# Editing a minibinder against a MarR-family regulator

The target is a MarR-family DNA-binding transcriptional regulator from Eubacteriales, possibly just one domain of it. All structures and outcomes here are model predictions, plausible but untested by experiment.

Target: MKQFLIKQIFATVFSLNNKIQEESNKLSGKITLRQFMLMLAVEHIPSGERSYNMLAKKLGTTKQNAKQLVESLQRKQYVCIEPHATDKRAVNISLTPAGLQAALEFAEASDGFLNRAAEKFTTEELEQLWALLKRFYAFDGIEMDGFDNHEEETE

Starting binder: MLRREKREIILELIDVIEEMDDEEEARRILRIILRYFFGIDREETKDMDPEELIRMIRRLLRR

A model of the two together, with the target as the first chain:
């Protein structure tokens, strides 16, 4: 019974990810969902702490895939990359103004889709779903970093 | 509330927007910035021109 359910959930997550990517890629002619998520990861890792490993961890993907996404965004001039003077594992990746604009336009375009999806749930159900998905993500002991952690500067 | 790097890139984007010929597109992007980073309702900004929107964003970034 439990083995049947976990297999169904695994298959469902696979199909849902593909469906979300297909719907999201229709929202913008400029970037894909994966490119948007890479830029979001850049914004959520403090400058000086960015590396291909940290980007990969943030996205739940491989270092090679994160590097390919960064390079694709660099070719579009949505990010710029500079060598890090003090930490050779770090890369100075930052969004350009054009990159920030493209990310904001993607986020706004997705509001309609996100609102329609949210109408299927109560707030309590969304909280439970998110907690359960985070527990599933951590099946190998690696916790999901998430995109809800913002350090506020007091100055 | 925003990190320094984020404030800086928003200001750079505003500088680019100030040079735009298309006032309607400039307004659209500026209103997205206000809603997304500062939670300003679309209704609150619906009648503002780009100069007013830019002044508002610059003011909010100093907080």
């Amino acid at each position: 019974m439990k083995q049947f359910l976990i297999k169904q959930i695994f298959a469902t997550v696979f199909s849902l990810n593909n469906k979300i990517q297909e719907e999201s890629n229709k929202l913008s002619g400029k970037i894909t969902l994966r490119q948007f998520m890479l830029m979001l990861a850049v914004e959520h890792i403090p400058s000086g702490e960015r590396s291909y490993n940290m980007l990969a961890k943030k996205l739940g993907t491989t270092k090679q895939n994160a590097k390919q996404l960064v390079e694709s965004l660099q070719r579009k001039q949505y990010v710029c990359i500079e060598p890090h003077a003090t930490d050779k594992r770090a890369v100075n990746i930052s969004l350009t103004p054009a990159g920030l604009q493209a990310a904001l336009e993607f986020a706004e375009a997705s509001d309609g889709f996100l609102n329609r999806a949210a109408e299927k749930f109560t707030t309590e159900e969304l909280e439970q779903l998110w907690a359960l998905l985070k527990r599933f993500y951590a099946f190998d002991g690696i916790e999901m970093d998430g995109f809800d952690n913002h350090e506020e500067e007091t100055e | 509330m925003l990190r320094r790097e984020k404030r800086e890139i928003i200001l750079e984007l505003i500088d680019v927007i100030e040079e735009m010929d298309d006032e309607e597109e400039a307004r659209r992007i500026l209103r997205i910035i206000l809603r997304y980073f500062f939670g300003i309702d679309r209704e609150e900004t619906k009648d503002m021109d780009p100069e007013e929107l830019i002044r508002m964003i610059r003011r909010l970034l100093r907080r």

The 63-residue binder meets the target mainly through two helices. The first lays I9, L13 and V16 against the target's T96–Q101 stretch, while E5 pairs with target R50. The second sets I32, Y36 and F37 around target L104, and binder R28 and R42 reach the target's acidic E105, E108 and D111.

Each design edits the reference, the best binder so far, and is compared with it.

## Design 1: I32A

Problem: Binder I32, in the second helix, rests on target L104 and E108. What does I32A do?

Solution: Predicted binding is essentially unchanged, and the reference stays. A32 keeps both partners in a shifted pose. Binder K6 gains target E43, while binder R28 loses target E105 and binder F37 leaves target L104. Bulk at position 32 seems dispensable.

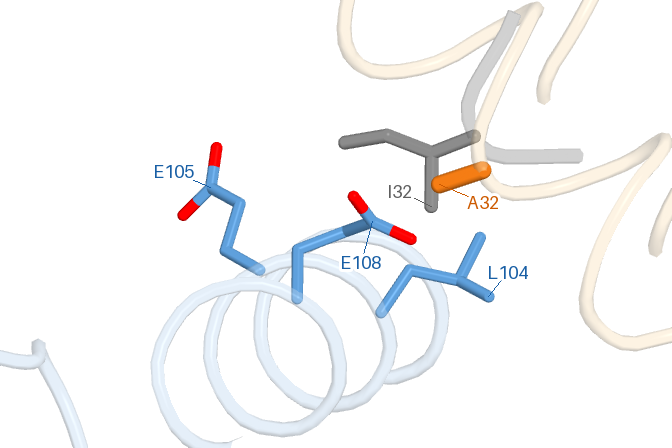
I32A beside target L104, E105 and E108, with the old side chain gray, the new one orange and target residues blue. In every panel, a dashed line is a polar contact in that particular model; the text goes by what most predictions agree on, which may be fewer bonds.

## Design 2: E5Q/L13F/R28D/R42Y

Problem: Binder E5, R28 and R42 form salt bridges, and L13 lies against target P97, L100 and Q101. How does E5Q/L13F/R28D/R42Y fare?

Solution: It is expected to be a much weaker binder, and the model cannot place it reliably. Removing complementary charges and pointing an aspartate toward target E105 could both hurt, as could crowding at position 13.

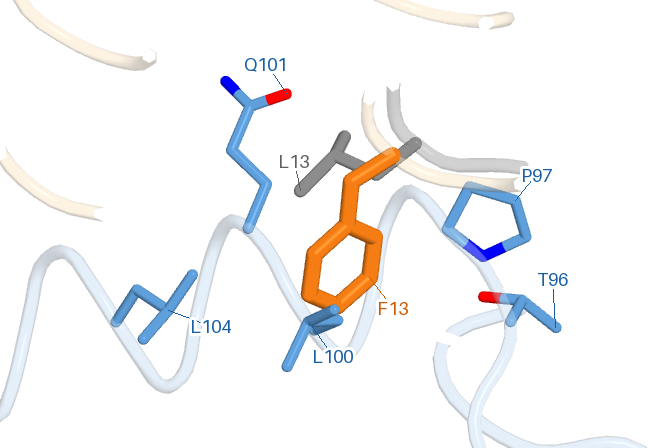
L13F, laid onto the earlier design's pose, near target P97, L100 and Q101.

## Design 3: R4I/L13I/R28L/I32L

Problem: Binder R4 has no lasting target contact, L13 and I32 provide packing, and R28 pairs with target E105. What follows from R4I/L13I/R28L/I32L?

Solution: These edits are predicted to weaken binding sharply, leaving no dependable pose. Isoleucine branches nearer the backbone and may fit position 13 poorly, and L28 cannot form a salt bridge, but no edit is isolated.

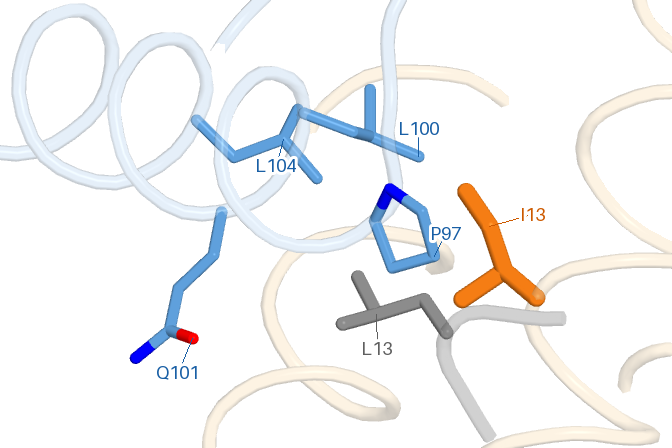
L13I near target P97, L100, Q101 and L104.

## Design 4: E5D/I32L

Problem: Binder E5 pairs with target R50, and binder I32 touches target L104 and E108. Do the conservative edits E5D/I32L matter?

Solution: The pair is expected to enhance affinity, and this design becomes the reference. D5 keeps the salt bridge and also meets target S47, hydrogen-bonding to its backbone, while L32 adds target E105. Binder R3 gains bonds to target E152 and the E43 backbone. The shorter acid may draw the target's loop closer, though either edit could be responsible.

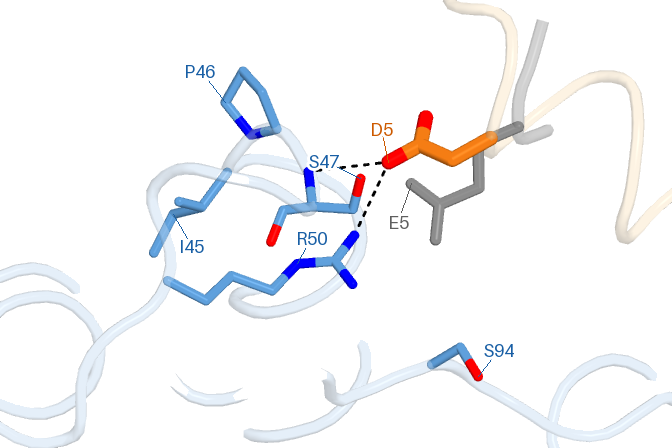
E5D beside target P46, S47 and R50.

## Design 5: I9V/L32K

Problem: Binder I9 nestles among target L95, T96, P97 and L100, while binder L32 covers target L104, E105 and E108. What is the effect of I9V/L32K?

Solution: A large drop in affinity is expected. V9 reaches only target L95 and L100. K32 forms a salt bridge with target E108, but binder R28 loses target E105. Valine probably underfills its site, and lysine may sit poorly against the target's leucine.

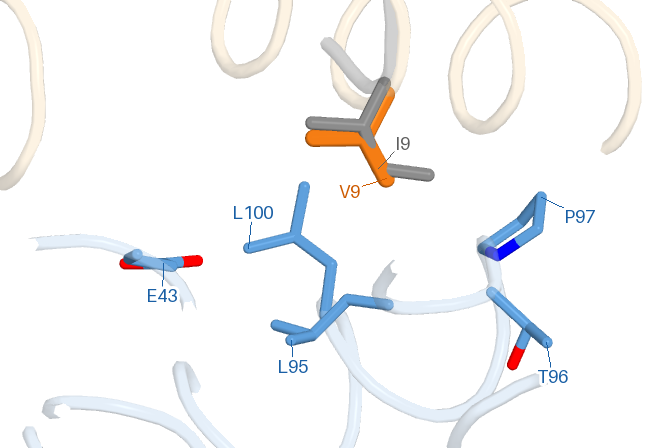
I9V among target L95, T96, P97 and L100.

## Design 6: R7K/Y36L

Problem: Binder R7 has no regular partner. Binder Y36 lies on target L104 and A107 and hydrogen-bonds to target D111 and the A107 backbone. How does R7K/Y36L compare?

Solution: It is predicted to weaken binding. K7 remains unengaged, and L36 retains only target L104. The likelier cause is losing tyrosine, whose ring and hydroxyl serve both nonpolar and polar neighbors.

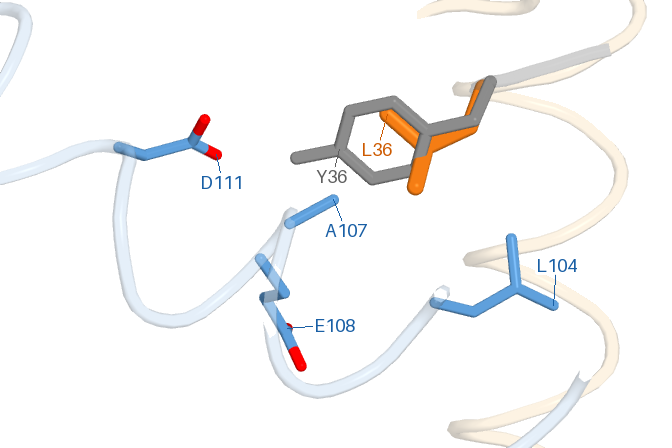
Y36L near target L104, A107, E108 and D111.

## Design 7: K6E/R7K/L13F/L32Y

Problem: Binder K6 leans on target E43, and binder R7 is free. Binder L13 and L32 contact the target's P97–E108 helix. What happens with K6E/R7K/L13F/L32Y?

Solution: Expected affinity falls steeply, and the binder's placement becomes uncertain. E6 may repel target E43, and the new aromatic rings may crowd the helix; their effects cannot be separated.

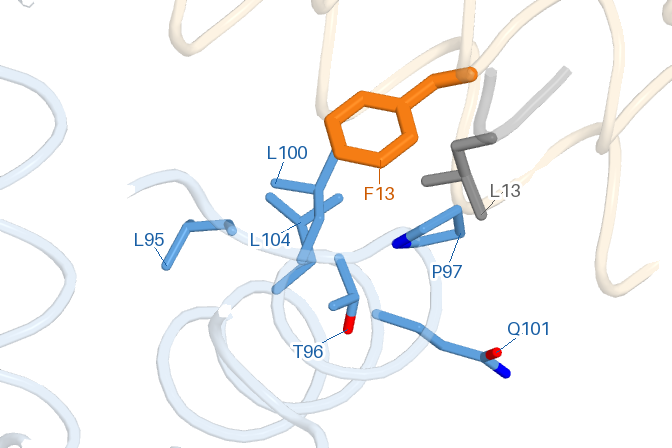
L13F near target P97, L100, Q101 and L104.

## Design 8: D5T

Problem: Binder D5 engages target S47 and R50. What does the small, neutral side chain of D5T do here?

Solution: This edit alone is predicted to weaken binding greatly. T5 holds no lasting contact, binder R3 loses the target's E43 backbone, and binder I9 slips off target P97. The carboxylate apparently anchors this end of the first helix.

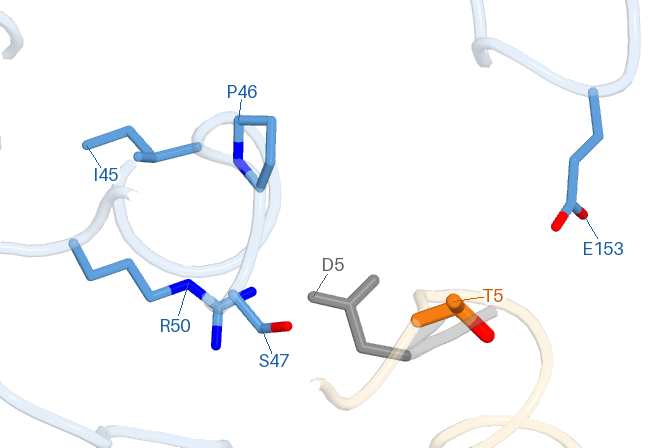
D5T beside target P46, S47 and R50.

## Design 9: V16W

Problem: Binder V16, late in the first helix, touches target P97. How does V16W change things?

Solution: The result is expected to be a weaker binder. W16 reaches target A98 and Q101 as well as P97, so contacts alone do not explain the decline. The large ring may disturb the seating of the helix.

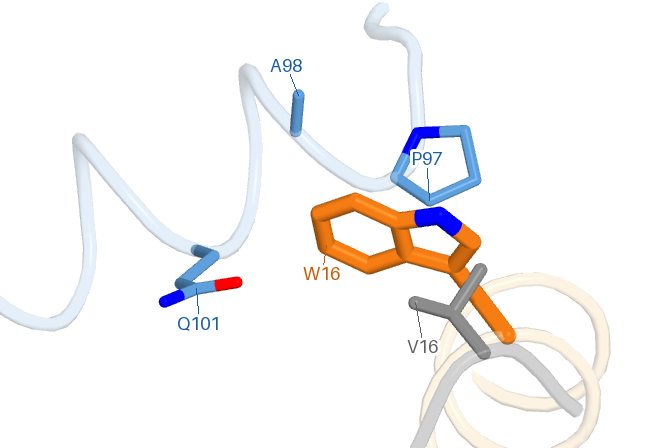
V16W near target P97, A98 and Q101.

## Design 10: R3I/D5E

Problem: Binder R3 contacts target P46, E152 and the E43 backbone, though it lies near the like-charged target R50. Binder D5 holds target S47 and R50. What does R3I/D5E do?

Solution: It is expected to reduce affinity. I3 finds no stable partner, and E5 only brushes target P46 and S47. Glutamate pairs with target R50 in the starting design, so its lost bridge here may partly reflect the removal of binder R3.

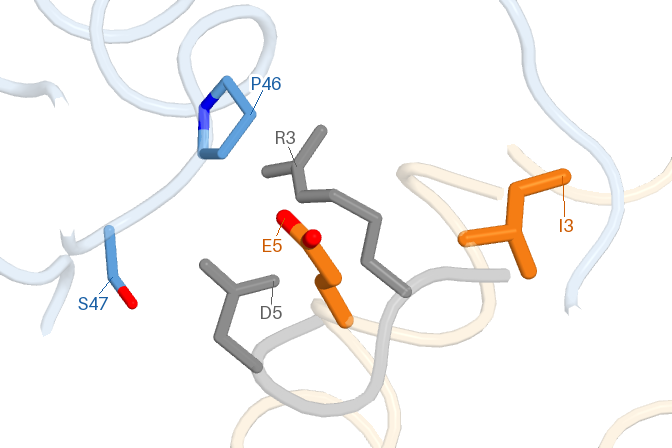
R3I/D5E near target P46 and S47, with the old binder laid onto the new pose.

## Design 11: L2M/L32A

Problem: Binder L2 has no persistent contact, while L32 meets target L104, E105 and E108. How does L2M/L32A fare?

Solution: Predicted affinity is about the same, and the reference stays. M2 remains free, A32 touches only target L104, and the salt bridges from binder R3 to target E152 and binder R28 to target E105 disappear. Position 32 again seems tolerant of a small nonpolar residue.

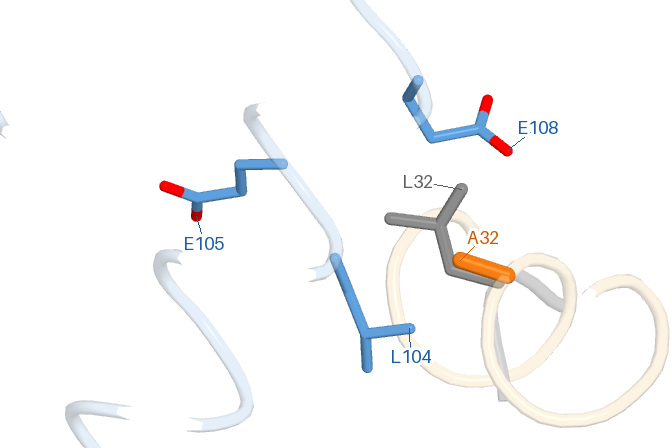
L32A beside target L104, E105 and E108.

## Design 12: I10V/I29V

Problem: Binder I10 grazes target L100, and binder I29 rests on target Q101. What comes of trimming both with I10V/I29V?

Solution: Binding is predicted to weaken. Both contacts persist, and binder E25 gains a hydrogen bond to target Q101, so the interface offers no clear explanation. Looser packing between the binder's own helices is one possibility.

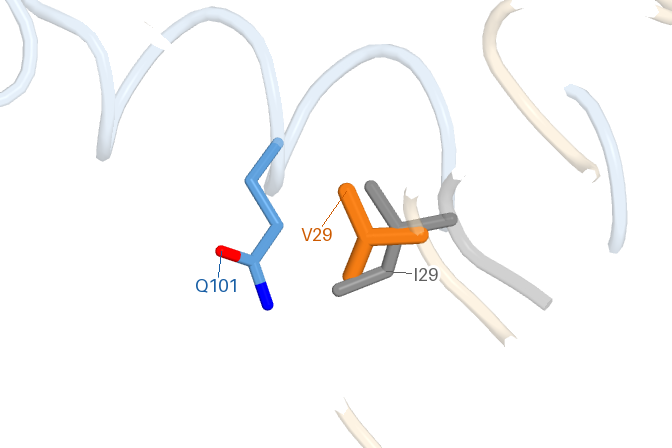
I29V beside target Q101.

## Design 13: E12R

Problem: Binder E12, in the first helix, only skims target P97. What does the charge reversal E12R do?

Solution: It is predicted to strengthen binding and is carried into the new reference. R12 packs against target P97, although binder R3 loses target E152. Arginine's long aliphatic stem probably covers the proline better, and its charge may suit this generally acidic face.

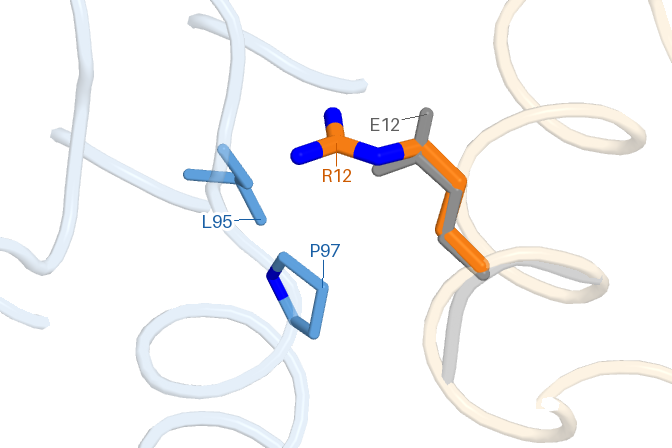
E12R near target L95 and P97.

## Design 14: I9L/I17L/M20R/F37Y

Problem: Binder I9 sits among target L95, T96, P97 and L100, and binder F37 lies on target L100 and L104. Binder I17 and loop residue M20 lack regular partners. How does I9L/I17L/M20R/F37Y compare?

Solution: This design is expected to be a stronger binder and becomes the reference. L9 and Y37 preserve the old packing, and L17 grazes target Q101. Y37 adds a hydrogen bond to target E43, while binder R20 and E25 both bond to target Q101. Adding polar bonds around an intact nonpolar center plausibly helps, but the credit belongs to the set.

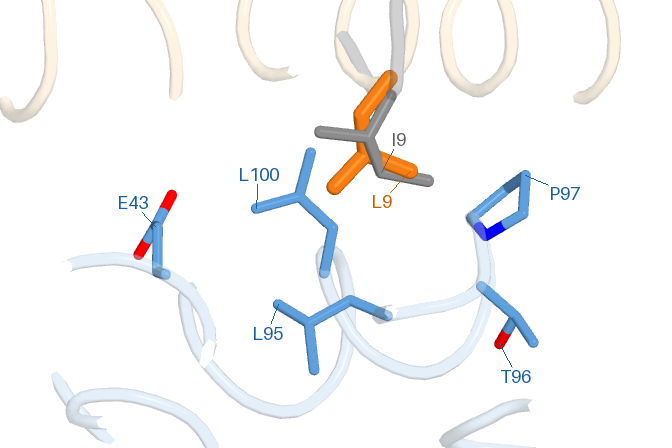
I9L among target L95, T96, P97 and L100.

## Design 15: L2N/L9Y/R28H/R35H

Problem: Binder L2 brushes the target's tail, and binder L9 fills the site by target L100. Binder R28 pairs with target E105 and E108, and binder R35 with target D111. What follows from L2N/L9Y/R28H/R35H?

Solution: Affinity is expected to decline. N2 meets target P46, and Y9 turns toward target R50, S94 and L95, abandoning T96, P97 and L100. H28 hydrogen-bonds to target E108, while H35 scarcely reaches target D111. The displaced packing and the shorter, mostly neutral histidines may both contribute.

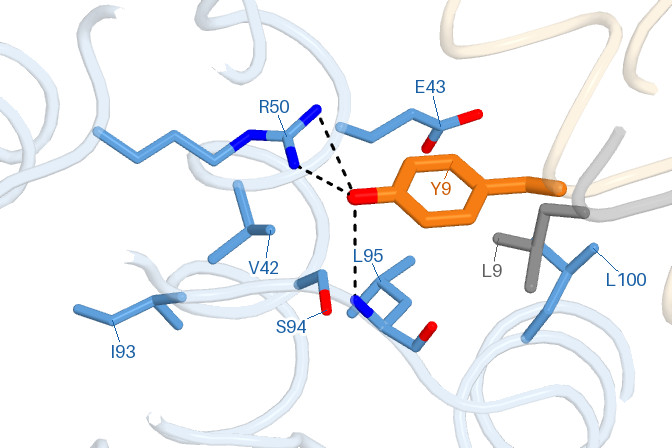
L9Y near target R50, S94, L95 and L100.

## Design 16: L13F/Y37R

Problem: Binder L13 lies on target P97, L100 and Q101. Binder Y37 covers target L100 and L104 and bonds to target E43. What does L13F/Y37R do?

Solution: The pair is predicted to weaken binding severely. F13 keeps the same partners, while R37 forms a salt bridge with target E43 but leaves L100. Binder E25, I29 and Y36 also lose contacts. A salt bridge may not repay the lost ring, and F13 may wedge the helices away from the target.

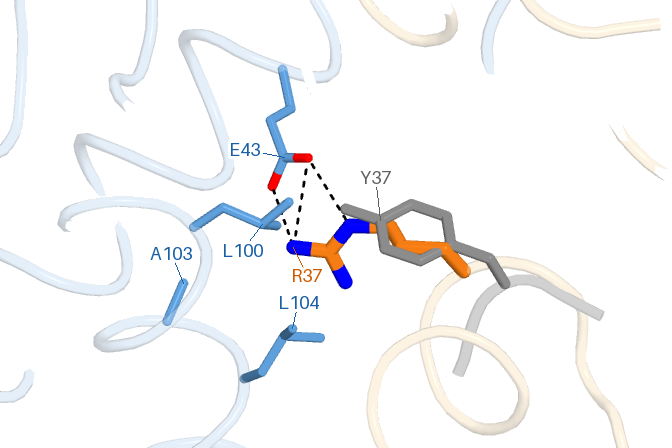
Y37R near target E43, L100 and L104.

## The final design

The best overall is design 14, which carries E5D/I9L/E12R/I17L/M20R/I32L/F37Y. It has a confidently modelled interface and is expected to be a much stronger binder than the start.

Final binder: MLRRDKRELILRLIDVLEERDDEEEARRILRLILRYYFGIDREETKDMDPEELIRMIRRLLRR

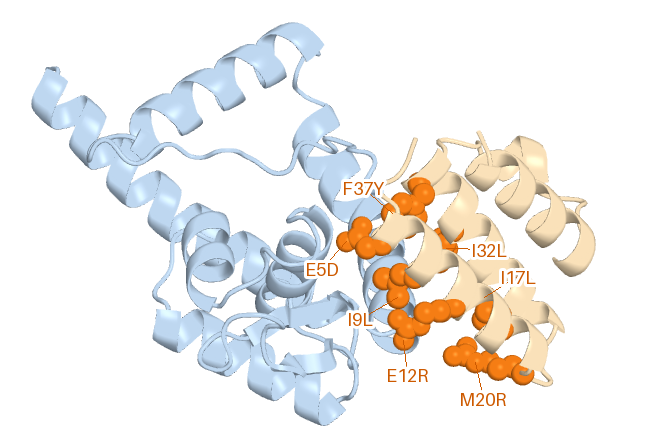
The final complex, with the target pale blue, the binder pale orange and side chains that differ from the start as orange spheres.

## What this target wants

The predictions favor a closely fitted nonpolar center over target L95, P97, L100 and L104. On the binder, that means leucine or isoleucine at 9, leucine at 13, valine rather than tryptophan at 16, and aromatic rings at 36 and 37, preferably tyrosines that also bond to target D111 and E43. Position 32 accepts leucine, isoleucine or alanine.

Around that center, the clearest single-edit evidence supports aspartate at binder position 5, facing target S47 and R50, and arginine at 12, over target P97. Grouped edits also favor arginines at binder positions 3, 20, 28 and 35, facing the target's E43 backbone, Q101 and the acidic E105, E108 and D111.

The predictions argue against removing the acid at binder position 5 or adding bulk at 16. Less certainly, they disfavor valine or tyrosine at 9, replacing L13, shortening I10 and I29 together, and trading the rings at 36 or 37 for leucine or arginine, respectively.